Interviewer: The nanobody covers a mostly helical surface and an adjoining loop on a transcriptional regulator from Gemmatimonadota.

The target is: MARKPIARPAELEHTPANCHAREMLARVGDKWSVYVIHVLGDAGTLRFNELRSRVDGISQRMLTVTLRGMERDGLVTRTVYPEVPPRVEYALTRLGATLRQLVRGLVQWSGAHLTEVDSARAAYDARSRRPTQSVPFGRPAPTRRAQSARVAG

The starting nanobody is: QVQLQQSGGGLVQAGGSLRLSCAASGRTSGRLAMGWFRQAPGKEREFVGGINYFLDTITYADSVRGRFTISRDDAKATVYLQMNSLKPEDTAVYYCATADWIIDIRRPSLYDIWGQGTQVTVSS

Predicted starting complex, target first:
């Protein structure tokens, strides 16, 4: 009699781990976090203004929010050296470095499929805005060599 | 694979203008950075300006800001560097480069595909 050997996966999906997975997915969807991860990964250790100068277009407020969230997630270390004035430096943690590798895979996937995505978007936009307009295709169909078939005759 | 073919350049008098072109062939999708660099004799390559496709920004080195403009023609997969008000110190070999990764666009060592280079000479 084959009982249900797997009776628990569906009933207990409301764990805190599931909520954290959603939050981490949101982190990798944030362009500022992704860019900061890679800049720190390349440079190692940077002060706030050095990091800000390398992330084009980021405001001081946005970088502060981004770094605080990444520190809270354990992705970035904030180190305060007791100098006068204090020196504050940021670097990726080991966990942050593992996330950087995952993001690299996602970026590579996106790049490998971008042409296909762009084609789908163009087709959708043409149907949604002007489904009956005559849209010239700017290029001929790819040339296909006629296949020769040998008939045993 | 991506290849970059440069054109433009040449000899021009100070105050003059030139437009450099950088045409990409092969797989151009997924490109996250395009940079312009220049190298004078005996010096290291230096950043002139570039496009950050991930952040959707264009950035220029201070020495060329206001005089040089980067533009692009996506249909031709070509990026242009319009150089106005040229000075003798702009004399250099100019290179375009591209990366398929998130990088600091000012760092030439982070680019893996480079154009062949185009000489620009500005006489006084």
């Amino acid at each position: 009699m084959a009982r249900k050997p797997i009776a628990r996966p569906a009933e207990l999906e409301h764990t805190p781990a599931n909520c954290h997975a959603r939050e981490m997915l949101a982190r990798v969807g944030d362009k500022w976090s992704v860019y900061v991860i890679h800049v720190l990964g390349d440079a190692g250790t940077l002060r706030f203004n050095e990091l800000r100068s390398r992330v084009d277009g980021i405001s001081q407020r946005m970088l502060t929010v981004t770094l605080r969230g990444m520190e809270r997630d354990g992705l970035v270390t904030r180190t305060v050296y007791p100098e006068v004035p204090p020196r504050v430096e940021y670097a990726l943690t080991r966990l942050g470095a593992t996330l950087r590798q995952l993001v690299r895979g996602l970026v590579q996937w996106s790049g490998a499929h971008l042409t296909e995505v762009d084609s789908a978007r163009a087709a959708y936009d043409a149907r949604s805005r002007r489904p009956t307009q005559s849209v010239p295709f700017g290029r001929p169909a790819p040339t296909r060599r006629a296949q020769s078939a040998r008939v045993a005759g | 694979q991506v290849q970059l073919q440069q054109s433009g350049g040449g000899l021009v008098q100070a105050g003059g203008s030139l437009r450099l072109s950088c045409a990409a062939s092969g797989r151009t999708s997924g490109r996250l950075a395009m940079g312009w660099f220049r190298q004078a004799p005996g010096k290291e390559r230096e950043f002139v300006g570039g496009i950050n496709y991930f952040l959707d920004t264009i950035t220029y080195a201070d020495s060329v800001r206001g005089r040089f403009t980067i533009s692009r023609d996506d249909a031709k997969a070509t990026v242009y560097l319009q150089m106005n008000s040229l000075k003798p110190e702009d004399t250099a070999v100019y290179y375009c480069a591209t990366a398929d990764w998130i990088i600091d666009i000012r760092r030439p060592s982070l680019y893996d595909i480079w154009g062949q280079g185009t000489q620009v000479t500005v006489s006084s």

How do they meet?

Designer: All structures and outcomes here are computed predictions, not measurements. Numbering each chain sequentially, the binder's CDR2 lies against target Lys31, Tyr35 and Asp56, CDR3 reaches Tyr35, His38 and Val107, and CDR1 meets Leu114 and Thr115.

Interviewer: Would you expect binder mutations Gly30 to Met, Ile103 to Val and Ile105 to Val to loosen the hold?

Designer: Yes, it is predicted to loosen. Ile103 has a backbone hydrogen bond to target Tyr35, while the other two only graze the target. The candidate has no reliable placement, so the cause is unclear.

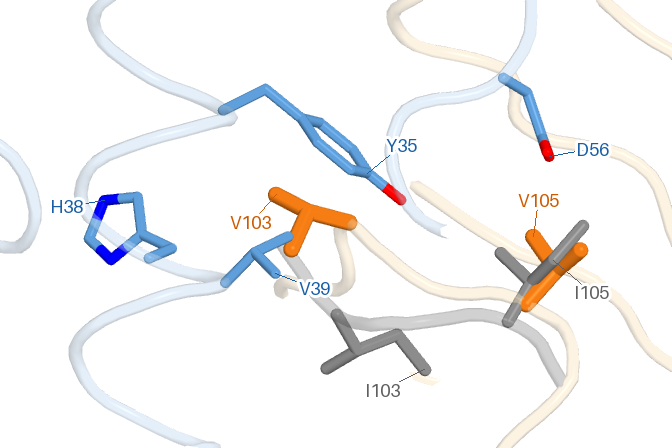
Ile103 to Val and Ile105 to Val near target Tyr35 and Asp56, with old side chains gray, new ones orange and target residues blue. Each close-up shows one of several predicted models, with close polar atoms joined by dashes; the description keeps to bonds found in a majority of the models.

Interviewer: Is Leu55 to Ile, Arg106 to Tyr and Leu110 to Asn an upgrade or a downgrade?

Designer: A predicted downgrade, with an uncertain pose. Leu55 nestles among target Lys31, Trp32 and Tyr35, and Leu110 brushes target Asp42. Tyrosine cannot keep Arg106's salt bridge to target Asp56, which may contribute.

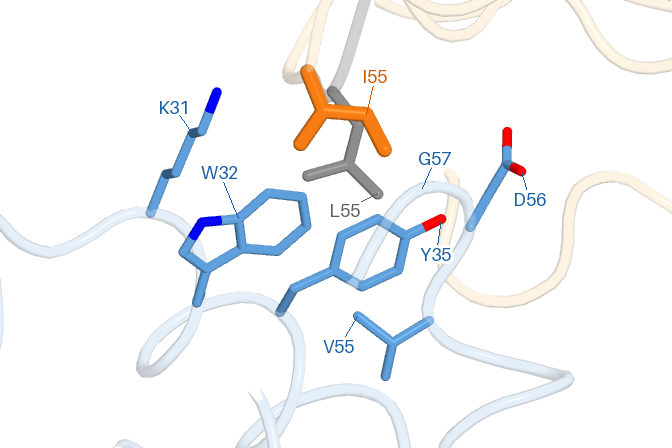
Leu55 to Ile beside target Lys31, Trp32 and Tyr35.

Interviewer: What verdict would you give Thr59 to Ile, Ile103 to Val and Asp104 to Gly?

Designer: Favourable; predicted binding goes up. Position 59 trades a hydrogen bond to target Asp56 for packing against it. Val103 settles against target His38 and Val39, and the backbone bond to Tyr35 passes from binder 103 to Ile102. Gly104 still skims Tyr35, while binder Ser29 leaves target Leu114. Shorter side chains may let CDR3 sit better, but no mutation is isolated. All three enter the parent sequence.

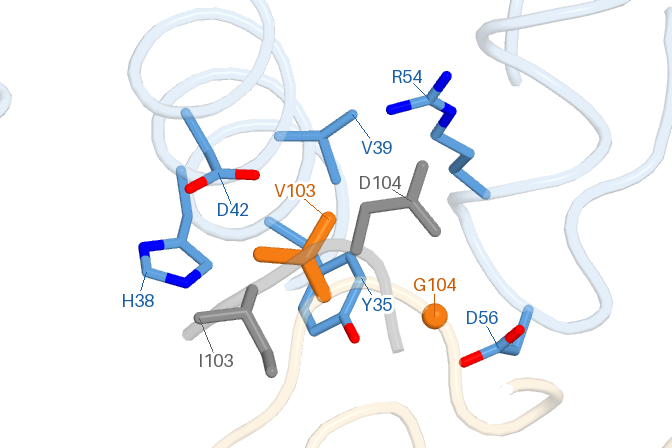
Ile103 to Val and Asp104 to Gly near target Tyr35, His38 and Val39.

Interviewer: Does Phe54 to Glu weaken the grip?

Designer: Yes, sharply, in the prediction. The ring in CDR2 rests against target Lys31, Val34 and Tyr35. Glutamate leaves no dependable pose, probably because a charge suits this largely nonpolar contact poorly, even with a lysine nearby.

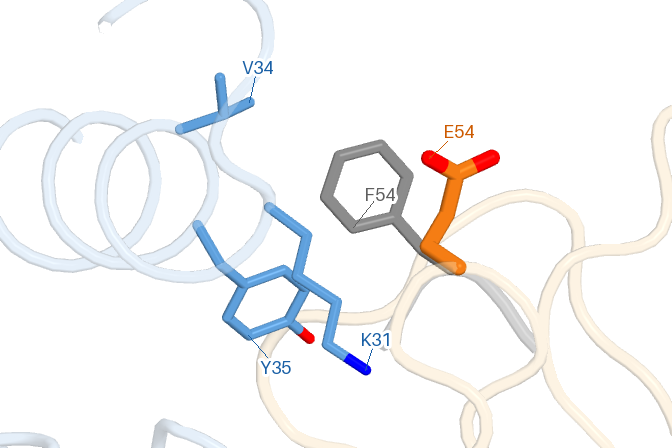
Phe54 to Glu beside target Lys31, Val34 and Tyr35.

Interviewer: Upgrade or downgrade for Arg27 to Gln, Asp56 to Ile and Ile105 to Val?

Designer: A large predicted downgrade, with no trustworthy pose. Binder Arg27 and Asp56 have no lasting target contact, and Ile105 only grazes the target's own Asp56, so the contacts don't explain it.

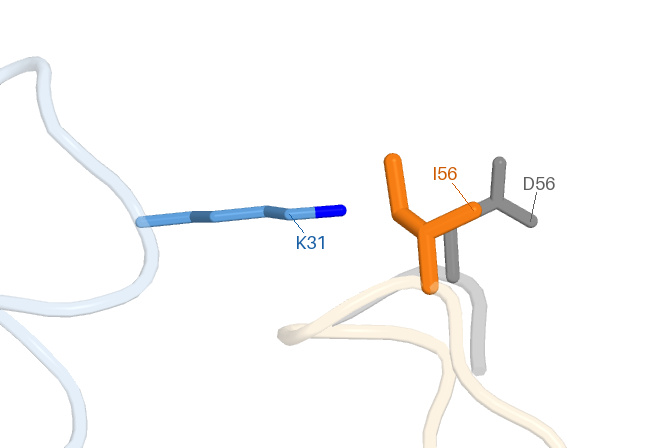
Binder Asp56 to Ile near target Lys31.

Interviewer: Your verdict on Phe54 to Gly?

Designer: Very unfavourable; predicted binding falls and the placement becomes uncertain. Glycine offers no side chain to cover target Val34 and Tyr35. Together with glutamate, this suggests the site wants nonpolar bulk.

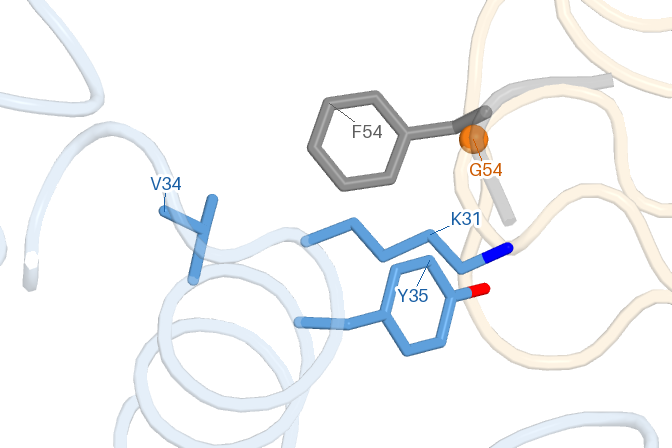
Phe54 to Gly beside target Lys31, Val34 and Tyr35.

Interviewer: Would Asn52 to Arg loosen the hold?

Designer: Yes, greatly, as modelled. This CDR2 asparagine hydrogen-bonds to target Tyr35, and the candidate cannot be placed reliably. Arginine can donate hydrogen bonds too, but may be too long for this spot.

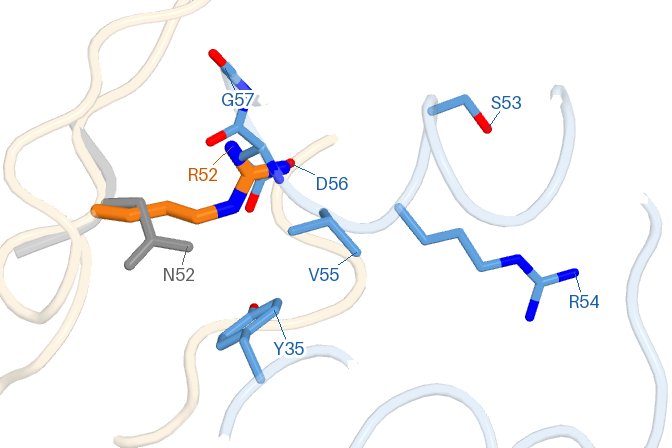
Asn52 to Arg near target Tyr35 and Asp56.

Interviewer: Is Leu55 to Ile, Thr57 to Ser and Gly104 to Lys a step up or down?

Designer: A long step down in predicted binding, without a clear pose. Leu55 has a backbone bond to target Lys31 besides its packing, Thr57 touches target Asp56, and Gly104 lies near Tyr35. Both candidates with Ile55 lose, so branching near the backbone may fit badly, though it never appears alone.

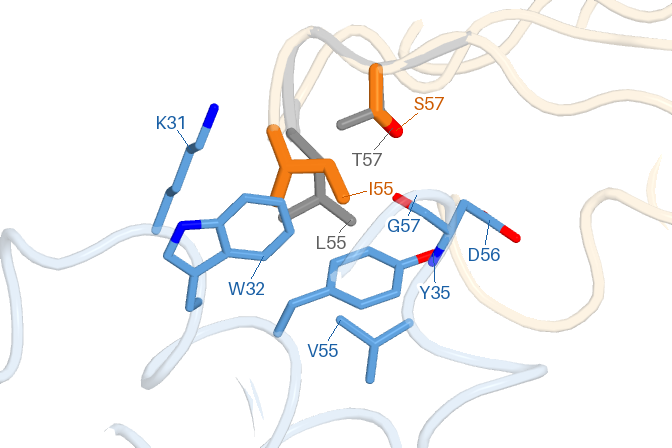
Leu55 to Ile and Thr57 to Ser near target Lys31, Trp32 and Asp56.

Interviewer: How do you judge Ser29 to Thr, Asn52 to Arg and Phe54 to Tyr?

Designer: Strongly unfavourable in the prediction, and the pose is unresolved. Ser29 has no steady contact, whereas Asn52 and Phe54 both engage target Tyr35. Arg52 already loses badly alone, so this says little about tyrosine.

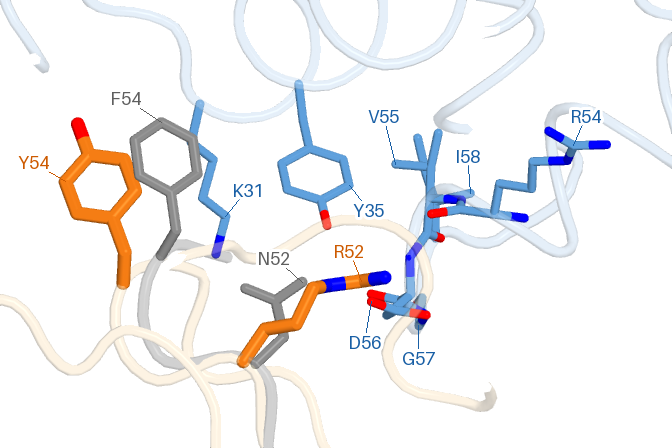
Phe54 to Tyr and Asn52 to Arg near target Lys31 and Tyr35.

Interviewer: Would you expect Ile102 to Pro to loosen the hold?

Designer: No, it is predicted to tighten it. Proline keeps the backbone bond to target Tyr35 and adds contact with target Val107 as the pose shifts. Its ring may brace CDR3 in a useful shape. Pro102 joins the parent sequence.

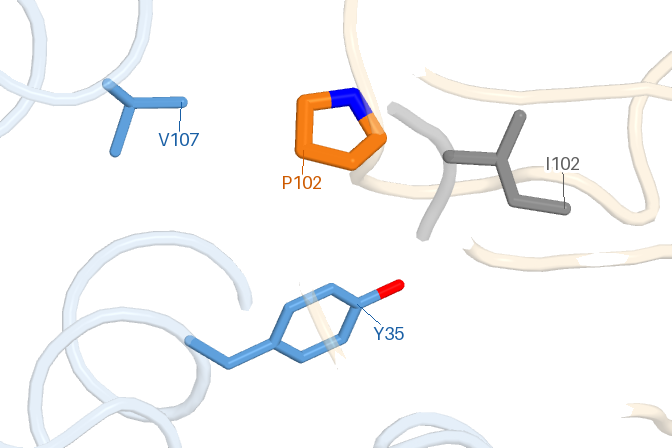
Ile102 to Pro with target Tyr35 and Val107.

Interviewer: Upgrade or downgrade for Ser29 to Gly, Gly30 to Met and Ile105 to Val?

Designer: A steep predicted downgrade. In CDR1, Gly30's backbone bond to the backbone of target Gly111 gives way to methionine packing against Val107 and Gly111. Gly29 just brushes target Leu114, and Val105 stays against target Asp56. The pose moves: binder Asn52 gains packing with that aspartate, but binder Leu32, Phe54 and Trp101 lose touch with target Gly111, Val107 and Arg104 respectively.

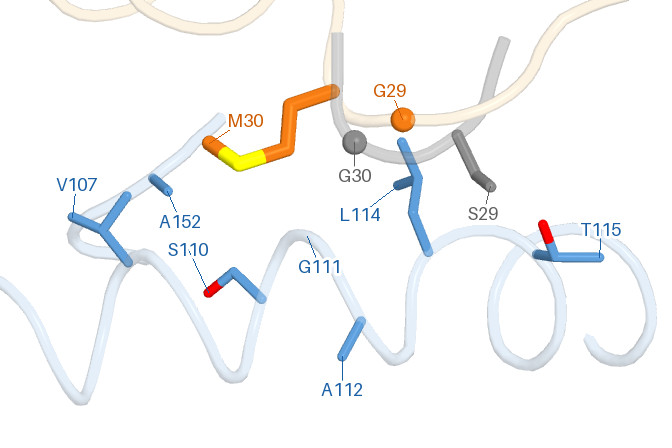
Gly30 to Met and Ser29 to Gly near target Val107, Gly111 and Leu114.

Interviewer: And the verdict on Gly30 to Met alone?

Designer: Very unfavourable; predicted binding drops, with no convincing pose. Glycine probably lets this parent's backbone approach target Gly111 closely enough to bond, and a side chain may interfere.

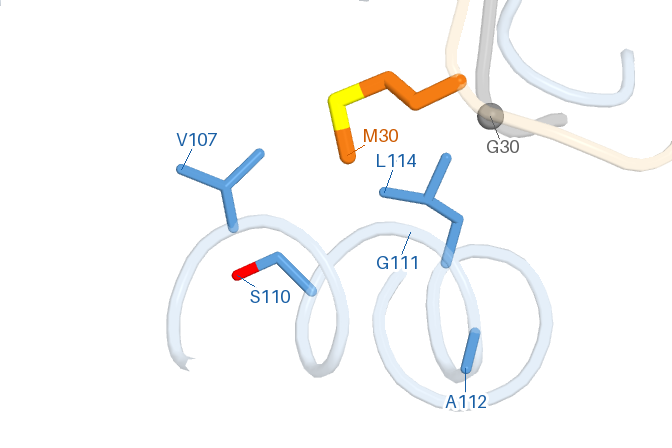
Gly30 to Met near target Val107 and Gly111.

Interviewer: Do Gly30 to Thr, Phe54 to Tyr and Asp56 to Thr weaken the grip?

Designer: Yes, the modelled grip is far weaker, and the placement doubtful. The mutations put at risk Gly30's bond to target Gly111, Phe54's nonpolar contacts, and a salt bridge that binder Asp56 now makes with target Arg139. Any could matter.

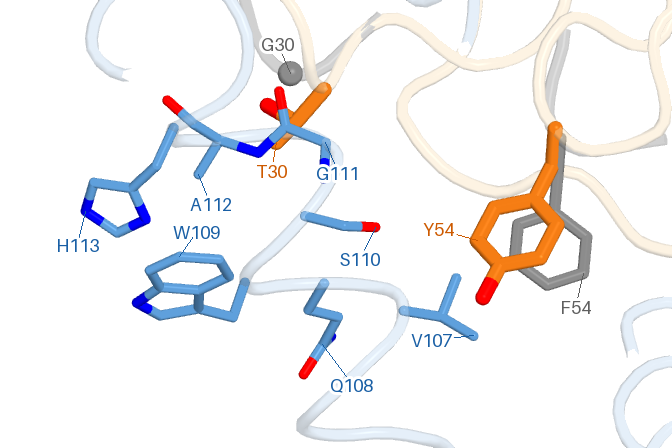
Phe54 to Tyr and Gly30 to Thr, with target Val107 and Gly111.

Interviewer: Is Asn52 to Gly, Asp56 to Pro and Ile105 to Glu an upgrade or a downgrade?

Designer: A major predicted downgrade, with no settled pose. Glycine removes the amide of Asn52, which now bonds to target Tyr35 and Asp56. Proline cannot form the salt bridge to target Arg139, and Glu105 might repel target Asp56, where isoleucine rests.

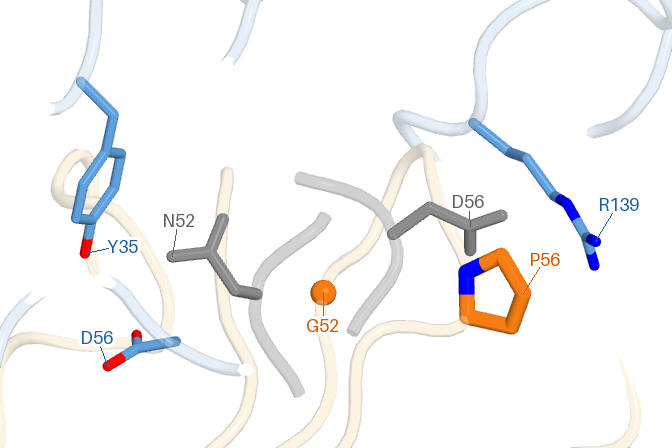
Binder Asp56 to Pro and Asn52 to Gly, with target Tyr35, Asp56 and Arg139.

Interviewer: What is your verdict on Thr28 to Arg, Asn52 to Ser and Ile59 to Asn?

Designer: Highly unfavourable for predicted binding, and the pose is unreliable. Thr28 has no regular contact. Serine may be too short for Asn52's hydrogen bonds, and Asn59 replaces a nonpolar side chain against target Asp56, but their effects can't be separated.

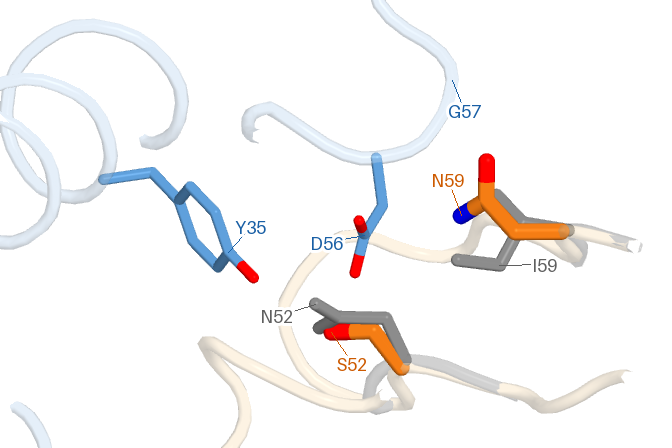
Asn52 to Ser and Ile59 to Asn near target Tyr35 and Asp56.

Interviewer: Would you expect Thr28 to His, Gly30 to Met and Ile105 to Val to loosen the hold?

Designer: No, the predicted hold is far tighter, and this becomes the parent sequence. His28 grazes target Thr115, Met30 swaps the backbone bond for packing against target Val107 and Gly111, and Val105 adds a backbone bond to target Asp56. As the pose shifts, binder Asn52 fits against target Tyr35 and Asp56, and binder Leu55 against target Val55.

Binder Leu32, Phe54 and Trp101 lose the same contacts as in the Gly29 candidate, so those losses alone don't explain its decline. The two differ only at positions 28 and 29, whose light contacts hardly explain the gap. Since Met30 loses alone, the gain seems to depend on the combination.

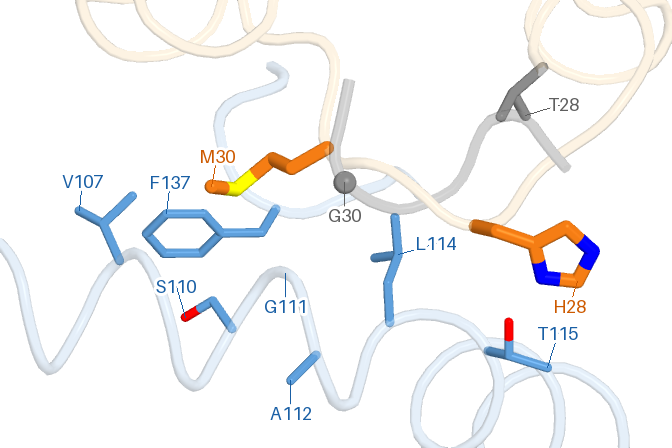
Gly30 to Met and Thr28 to His near target Val107, Gly111 and Thr115.

Interviewer: Which design is best overall?

Designer: That one, carrying His28, Met30, Ile59, Pro102, Val103, Gly104 and Val105. It is predicted to bind far better than the start, with a confidently modelled interface.

Its sequence is: QVQLQQSGGGLVQAGGSLRLSCAASGRHSMRLAMGWFRQAPGKEREFVGGINYFLDTIIYADSVRGRFTISRDDAKATVYLQMNSLKPEDTAVYYCATADWPVGVRRPSLYDIWGQGTQVTVSS

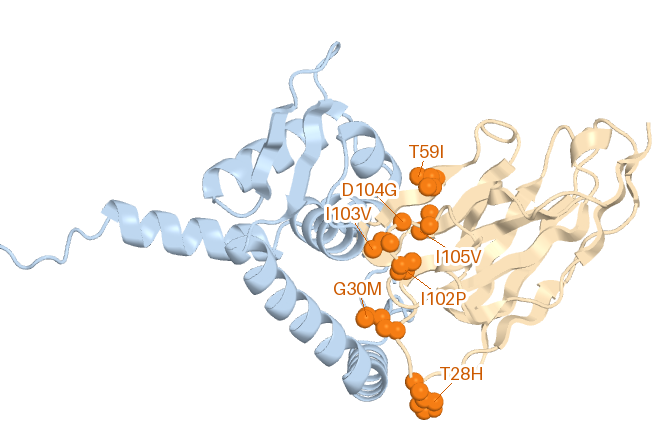
The whole final complex, with the target pale blue, the binder pale orange and side chains that differ from the start as orange spheres.

Interviewer: What does this target want from a binder?

Designer: The predictions favor a close fit around target Tyr35 and Asp56. In CDR2, that means Asn52's compact amide bonding to both, nonpolar Phe54 and Leu55 beside target Lys31 and Tyr35, and Thr57 and Ile59 against the target loop.

In CDR3, they favor Trp101's large ring against target His38 and Val107, followed by compact residues: Pro102 and Gly104 bond to Tyr35 through their backbones, Val103 meets His38 and Val39, and Val105 meets target Asp56. In CDR1, Met30 covers target Val107 and Gly111, but is favored only in the candidate that also has His28, Ser29 and Val105.

They argue against glutamate or glycine at binder 54, arginine at 52, and Met30 on its own. Ile55, Tyr54 and other replacements for Asn52 deserve caution, though they lose only alongside other mutations.